# Shaping an antibody Fv to a DUF4268 domain-containing protein

The site considered here, on a bacterial DUF4268 domain-containing protein, poses a mixed chemical problem. Acidic side chains lie among methionines, leucines and a few basic residues, spread over helices and glycine-containing loops. A binder must cover the nonpolar atoms without stranding the charges away from water.

Target sequence: MKDYAKVVIEKKGLSSLQESINIGKQVMEQKLAAYKKKIEKFEQARGMDTKTFTMLFNKGELGDNKEWIEWDHVANVANLLNRKIHDLENLKYEY

Starting Fv: VH: EVQLVQSGAEVKKPGESLKISCKGSGYTFTDYFLHWVRQAPGQRLEWMGSINPRYGTPAYNQKFKDRFVFSLDTSVSTAYLQISSLKAEDTAVYYCARYSETGFDYWGQGTTVTVSS VL: DIQMTQSPSSVSASVGDRVTITCSASQGNSDLLNWYQQKPGKAPKLLIYHANKLQSGVPSRFSGSGSGTDFTLTISSLQPEDFATYYCQYNYDGTFTFGGGTKLEIK

The two are predicted to dock like this:
Amino acid sequence: MKDYAKVVIEKKGLSSLQESINIGKQVMEQKLAAYKKKIEKFEQARGMDTKTFTMLFNKGELGDNKEWIEWDHVANVANLLNRKIHDLENLKYEY
Amino acid sequence: EVQLVQSGAEVKKPGESLKISCKGSGYTFTDYFLHWVRQAPGQRLEWMGSINPRYGTPAYNQKFKDRFVFSLDTSVSTAYLQISSLKAEDTAVYYCARYSETGFDYWGQGTTVTVSS
Amino acid sequence: DIQMTQSPSSVSASVGDRVTITCSASQGNSDLLNWYQQKPGKAPKLLIYHANKLQSGVPSRFSGSGSGTDFTLTISSLQPEDFATYYCQYNYDGTFTFGGGTKLEIK
């Protein structure tokens, strides 16, 4: 059973709430697109996908390089943004 | 089982073009970078570059930025190596290989290219 | 640019011998050094990855050692099927370089 929270607002405020959520989602989608471009550049420069990189990075198989820390950060933020966007897509509205 | 199956041997004349295929099966094709490796007769293995199978974006070893084009068709899990304006020194075996956390763990069988007058 | 120096370029040995092949990188920042076996007319086969880890399905007579810039492949008791050419390959921050190869021949 999914754990739902309910938010109660005046009916006249619903469109403002929905607009704010849509703007927030659009901002996250734009940031995710930028992060995906960074991921592509990392992958192209190193000849491997980010899943392979993450396995090597987490196992300590890569040397010391500031770029590895940045790649890992960008990958984690992209994953977080994907989850947040998915959560917003699953919102239910009742009126 | 993971497999990379390449197109057959080619005999060409200088100035011609060719296109080698490398079809992946037994794994999610878009999960691993595909690399191209050349081996001229009696020579060492030589890394040519890679292609991102998710976006189709190639990266080339600087030596192979001219006349060599990597491409792919994800709908059939196939990567391509195109060589234009063939020269005698392009005579070699061309391999595709996928790169994973263990390295080049699976290779195609190789495509022998002979360029002679 | 990374240069890989592999030695010897060839070695003659008998079944049962211990064989050692070395590979040196001009620079090194990781242990992403792999060893491959290649038989005539065949694609390379991965034996050892990350300097010392045995690939699945590879006999335990193969082992790898070394770190940084100096690496070694050892075959502890040579078998008839081990006569092949061996290559090291280094991944230096996304630049992939193969060694010159070592041809292992039967004596």
């Amino acid at each position: 059973m999914k754990d739902y929270a309910k938010v109660v607002i005046e009916k006249k405020g619903l469109s403002s709430l929905q607009e704010s959520i849509n703007i927030g989602k659009q901002v996250m989608e734009q940031k995710l697109a930028a992060y995906k471009k960074k991921i592509e550049k990392f992958e192209q420069a190193r000849g491997m996908d980010t899943k392979t990189f993450t396995m090597l990075f987490n196992k300590g198989e890569l040397g010391d390089n500031k770029e590895w820390i940045e790649w890992d950060h960008v990958a984690n933020v992209a994953n977080l943004l994907n989850r947040k966007i998915h959560d917003l897509e699953n919102l239910k509205y009742e009126y | 089982e993971v497999q990379l199956v390449q197109s057959g041997a080619e005999v060409k004349k200088p100035g011609e073009s060719l296109k080698i295929s490398c079809k992946g099966s037994g794994y999610t094709f878009t999960d691993y970078f595909l690399h191209w490796v050349r081996q001229a007769p009696g020579q060492r293995l030589e890394w040519m570059g890679s292609i991102n199978p998710r976006y189709g974006t190639p990266a080339y070893n600087q030596k192979f930025k001219d006349r060599f084009v990597f491409s792919l068709d994800t709908s059939v899990s196939t990567a391509y190596l195109q060589i234009s304006s063939l020269k005698a020194e392009d005579t070699a075996v061309y391999y595709c290989a996928r790169y994973s956390e263990t390295g080049f763990d699976y290779w195609g069988q190789g495509t022998t290219v002979t360029v002679s007058s | 640019d990374i240069q890989m120096t592999q030695s010897p370029s060839s070695v003659s040995a008998s079944v049962g011998d211990r064989v050692t092949i070395t590979c040196s990188a001009s620079q090194g920042n990781s242990d992403l050094l792999n060893w491959y076996q290649q038989k005539p007319g065949k694609a390379p086969k991965l034996l050892i990855y990350h300097a010392n880890k045995l690939q699945s399905g590879v006999p335990s007579r193969f082992s790898g050692s070394g770190s940084g810039t100096d690496f070694t492949l050892t075959i502890s008791s040579l078998q008839p099927e081990d006569f092949a050419t061996y290559y090291c390959q280094y991944n230096y921050d996304g630049t992939f370089t193969f060694g010159g190869g070592t041809k292992l021949e039967i004596k």

All structures and outcomes described here are model predictions, and none is an experimental result. Numbering runs sequentially along each chain. Binder residues are marked VH or VL, and unmarked residues belong to the target. Each round mutates the current lead, initially the starting Fv.

## 1. VH F33H and VL G94E

With VH F33H and VL G94E in place, the binder is predicted to underperform the current lead by a wide margin. In the lead, VH F33 of CDR-H1 rests against target E43, Q44, G47, M48 and D49, while VL G94 of CDR-L3 grazes A45 and R46. The variant cannot be placed reliably on the target. Either a more polar ring or a charged replacement for glycine could be responsible.

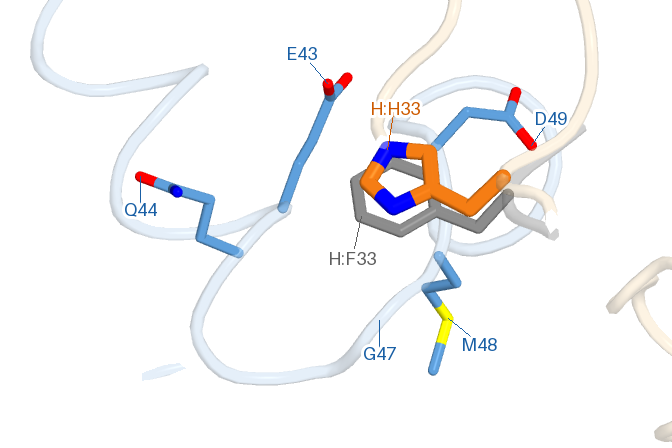
VH F33H beside target E43, Q44, G47, M48 and D49, with the old side chain gray, the new one orange and target residues blue. In every panel, a dashed line is a polar contact in that particular model; the text follows the consensus of the predictions, so the two can differ.

## 2. VL D31K

For the VL D31K variant, the predicted affinity improves. The CDR-L1 aspartate scarcely reaches target E61, whereas lysine lies against it and forms a backbone-to-backbone hydrogen bond. Elsewhere, VL N29 bonds to the D64 backbone, VL L32 meets L56, and VL D93 gains a salt bridge with R46 while leaving W68. Removing a negative charge beside E61 plausibly lets the loop settle closer. The mutation is carried forward.

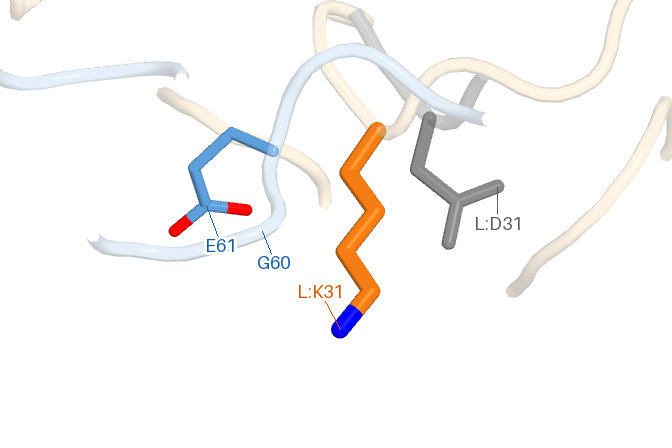
VL D31K with target G60 and E61.

## 3. VL G94W

VL G94W brings a large predicted regression from the current lead. Where glycine brushes target A45 and R46, tryptophan leaves the complex without a dependable arrangement. Both replacements tried here share this result, suggesting that the loop needs glycine's small size or backbone freedom.

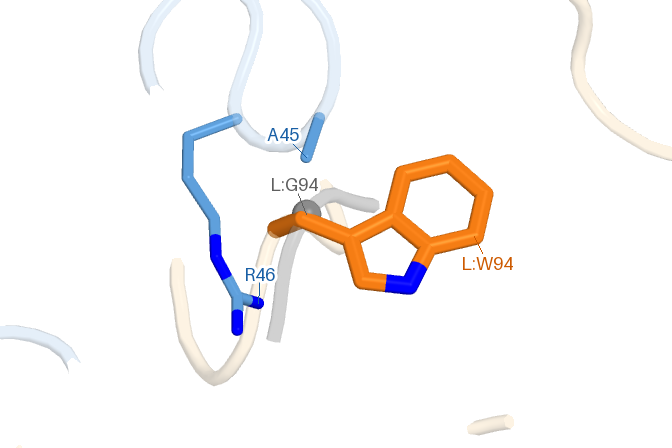
VL G94W with target A45 and R46.

## 4. VH E101V

VH E101V renders the binder neither more nor less potent in the prediction. The CDR-H3 glutamate lies against target M55, and valine touches L56 as well. A nonpolar side chain suits these helical neighbors, but this short one apparently adds too little. The lead keeps its glutamate.

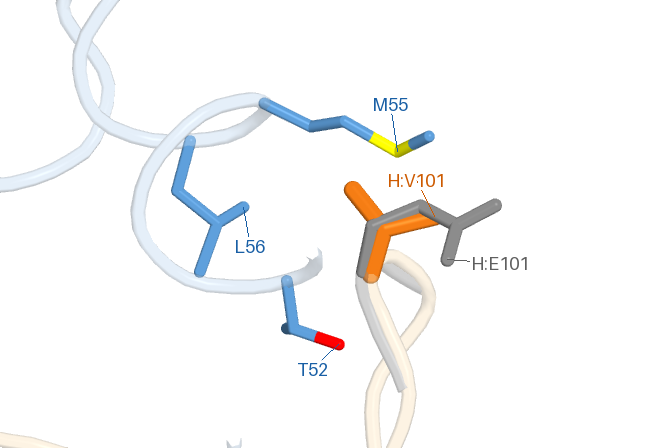
VH E101V with target T52, M55 and L56.

## 5. VH E101F

Carrying VH E101F, the modelled complex appears more stable than the current lead. Phenylalanine extends the contact from target M55 to L56 and K59. Its broad ring probably covers more of the helix than valine can, including the hydrocarbon stem of the lysine. This variant becomes the lead.

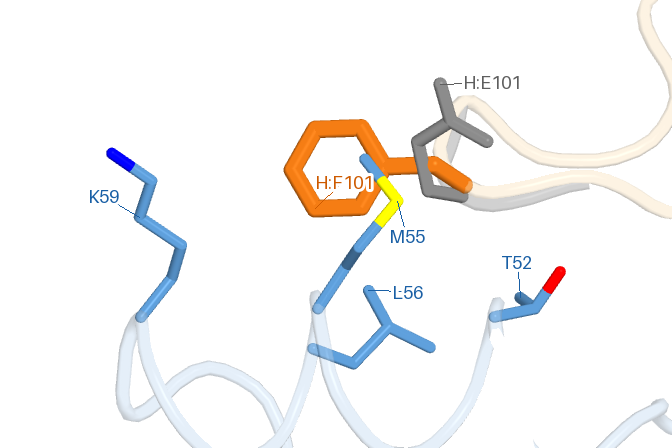
VH E101F with target T52, M55, L56 and K59.

## 6. VH Y55L

With VH Y55L in place, the binder is expected to match the current lead. Leucine rests on target E40 as the CDR-H2 tyrosine does, although hydrogen bonds from VH N52 to E43 and VH T57 to E40 disappear. Neither the ring nor these bonds seem essential. The lead is unchanged.

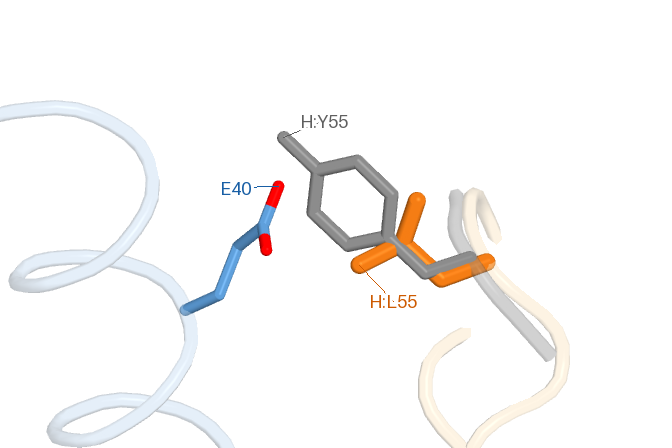
VH Y55L with target E40.

## 7. VH N52Q

For the VH N52Q variant, the computed affinity holds steady. Asparagine in CDR-H2 hydrogen-bonds to target E43, while the longer glutamine only skims E43 and D49. The bond again looks dispensable, perhaps because water can replace it. The mutation is not retained.

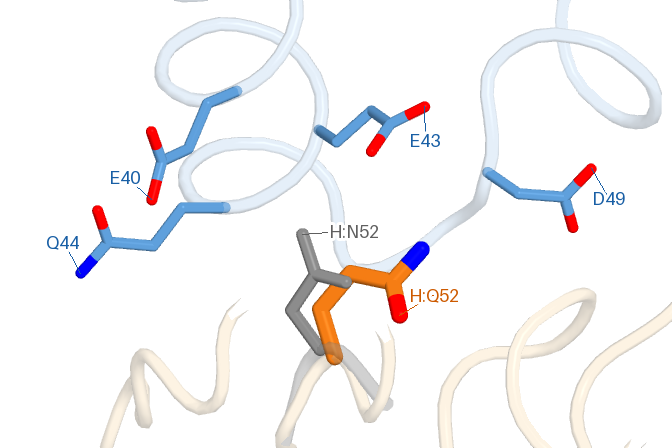
VH N52Q with target E40, E43, Q44 and D49.

## 8. VH D31N and VH F101L

Together, VH D31N and VH F101L produce a steep predicted regression from the current lead. VH position 31, in CDR-H1, remains at the fringe of target D49, and VH L101 keeps M55 and L56 but loses K59. Reduced coverage of the helix may contribute, yet the contacts do not explain so large a fall, and neither mutation is tested alone.

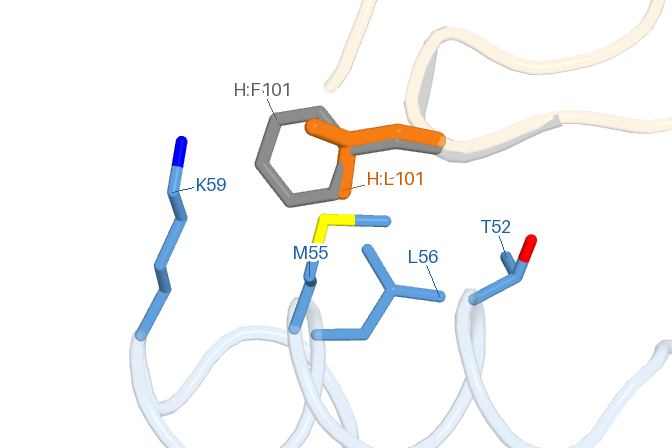
VH F101L with target T52, M55, L56 and K59.

## 9. VH Y32L and VH Y55L

VH Y32L with VH Y55L renders the binder more potent in the prediction. In CDR-H1, the tyrosine at VH 32 grazes target D49, and leucine lightly touches both D49 and T52. VH L55 stays on E40, with the same hydrogen bonds lost as in round 6. Since VH Y55L alone is neutral, the gain probably comes from VH Y32L or from the pairing, though such faint contacts do not reveal why. Both mutations enter the lead.

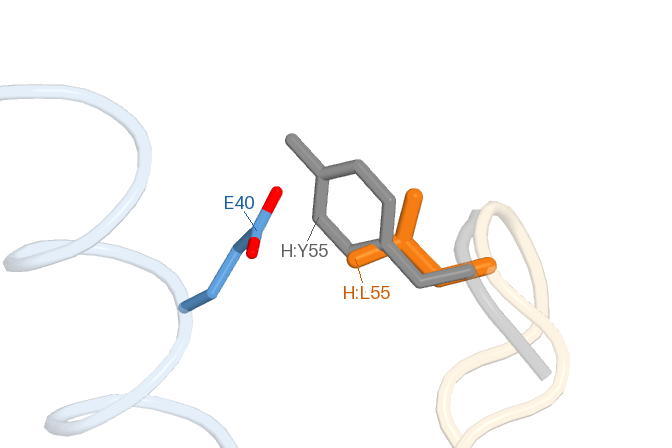
VH Y55L with target E40.

## 10. VL N29H

Carrying VL N29H, the modelled complex appears as stable as the current lead. Histidine preserves this CDR-L1 position's contact with target G63 and its hydrogen bond to the D64 backbone, and packs more closely on D64. Meanwhile, VL D93 trades its R46 salt bridge for contacts with N65 and W68, and VL F96 leaves R46. These shifts may cancel out, and the lead keeps asparagine.

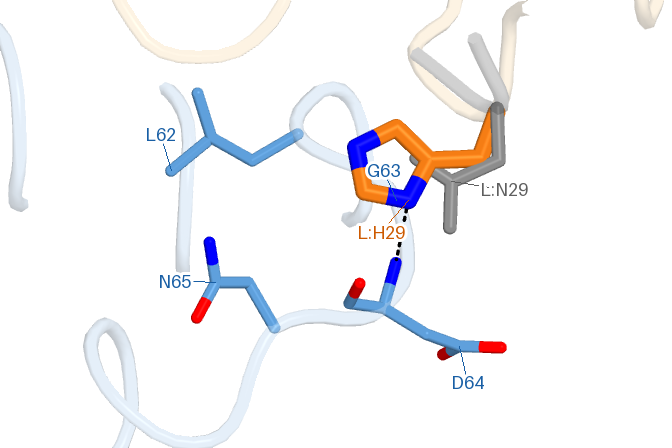
VL N29H with target L62, G63, D64 and N65.

## 11. VH Y99S

With VH Y99S in place, the binder is predicted to fall far short of the current lead. The CDR-H3 tyrosine lies against target M48, and with serine no convincing binding mode emerges. Methionine pairs well with aromatic rings, so removing this one probably leaves a gap that a small polar residue cannot fill.

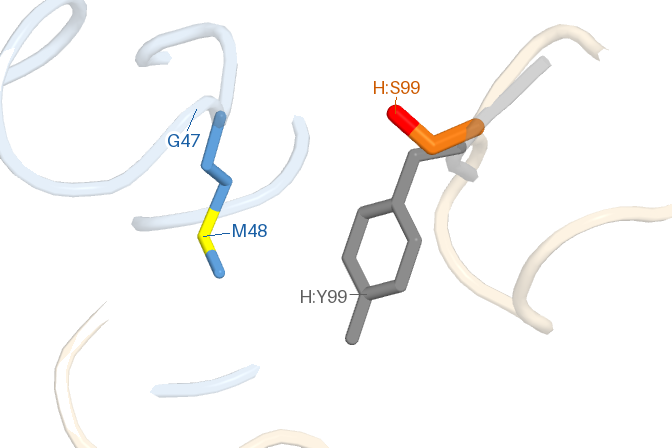
VH Y99S with target G47 and M48.

## 12. VH F101D

For the VH F101D variant, the predicted affinity declines. Aspartate retains target M55 but gives up L56 and K59, forming no salt bridge with the lysine. Like the earlier substitutions here, this is consistent with a patch that rewards broad nonpolar coverage.

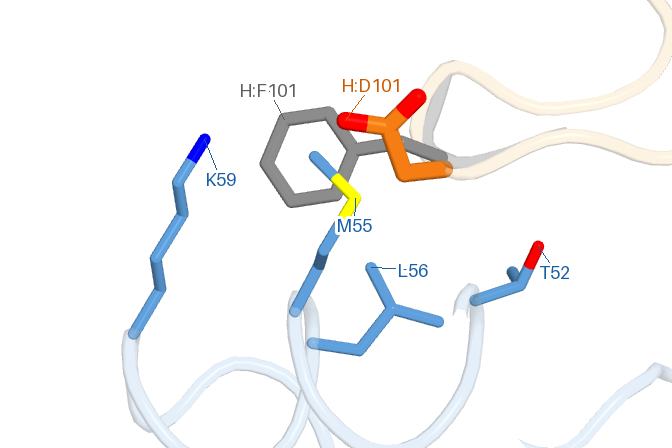
VH F101D with target T52, M55, L56 and K59.

## 13. VL N29K

VL N29K is a predicted regression from the current lead. Lysine loses the hydrogen bond to the target D64 backbone and makes only glancing contact with G63. Asparagine and histidine both supply that bond, so a compact, well-placed polar group seems more useful here than a flexible positive charge.

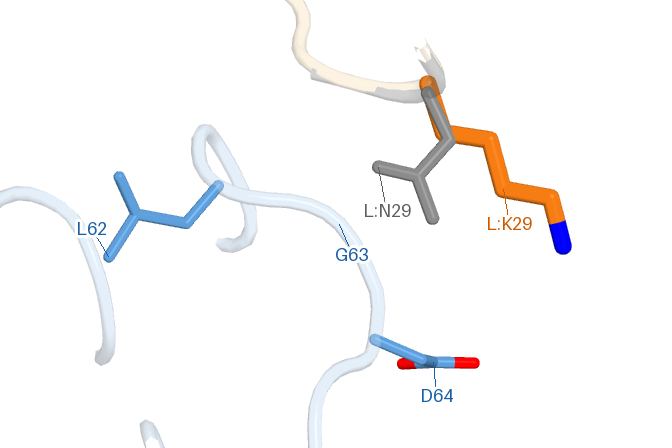
VL N29K with target L62, G63 and D64.

## 14. VL F96T

VL F96T renders the binder less potent in the prediction. The CDR-L3 phenylalanine covers target R46 and G47, whereas threonine makes no lasting contact. Glycine leaves its backbone exposed to a flat ring, and threonine is presumably too short to reach it.

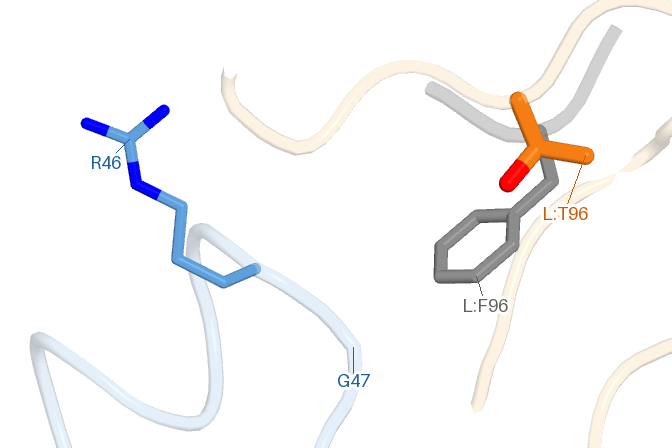
VL F96T with target R46 and G47.

## 15. VL L32G

Carrying VL L32G, the modelled complex appears much less stable than the current lead. The CDR-L1 leucine sits against target L56 and E61, and without it the position of the Fv becomes uncertain. Glycine may both open a cavity and loosen the loop.

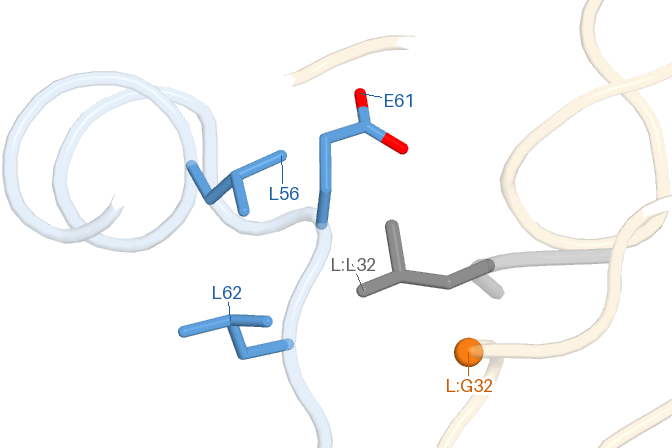
VL L32G with target L56, E61 and L62.

## 16. VH F33L

With VH F33L in place, the binder is expected to underperform the current lead. Leucine holds target G47, M48 and D49 but loses E43, and a restored hydrogen bond from VH N52 to E43 does not compensate. The wider, flatter phenylalanine seems to fit this surface better.

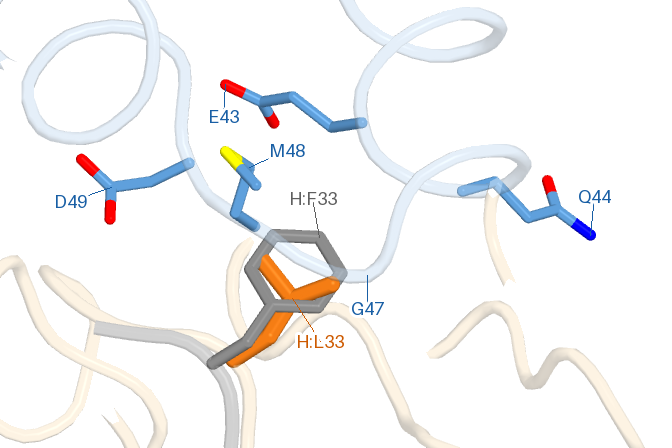
VH F33L with target E43, Q44, G47, M48 and D49.

## What the predictions favor

The best design is the lead from round 9, which carries VH Y32L, VH Y55L, VH E101F and VL D31K. Its interface is modelled with confidence, and it is predicted to bind far better than the starting Fv.

Final sequence: VH: EVQLVQSGAEVKKPGESLKISCKGSGYTFTDLFLHWVRQAPGQRLEWMGSINPRLGTPAYNQKFKDRFVFSLDTSVSTAYLQISSLKAEDTAVYYCARYSFTGFDYWGQGTTVTVSS VL: DIQMTQSPSSVSASVGDRVTITCSASQGNSKLLNWYQQKPGKAPKLLIYHANKLQSGVPSRFSGSGSGTDFTLTISSLQPEDFATYYCQYNYDGTFTFGGGTKLEIK

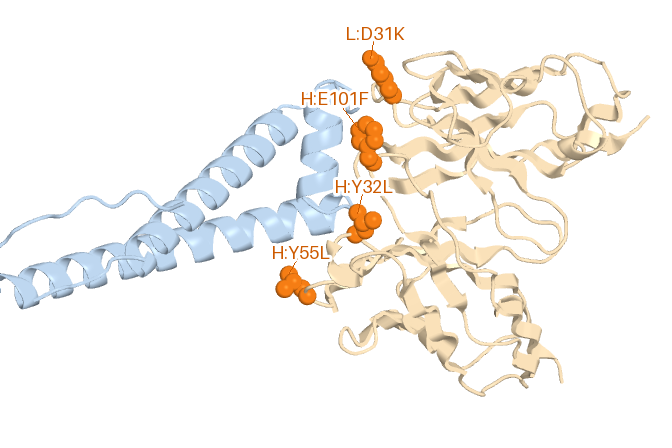
The final complex, with the target pale blue, the binder pale orange and side chains that differ from the start as orange spheres.

The predictions favor aromatic rings at VH 33, VH 99 and VL 96 around the target's R46–D49 stretch, where VH H35 also bonds to the G47 backbone. The helical patch of M55, L56 and K59 favors phenylalanine at VH 101, supported by leucine at VL 32. Along the E61–D64 loop, lysine is preferred to aspartate at VL 31, and asparagine or histidine suits VL 29. VL K53 pairs with E61, though its contribution is untested.

CDR-H2 is more tolerant near E40 and E43, accepting glutamine at VH 52 or leucine at VH 55, and the latter is favored when paired with leucine at VH 32. The predictions argue against shrinking the aromatic anchors or VL L32, placing an acid at VH 101 or a lysine at VL 29, and introducing bulk in place of VL G94.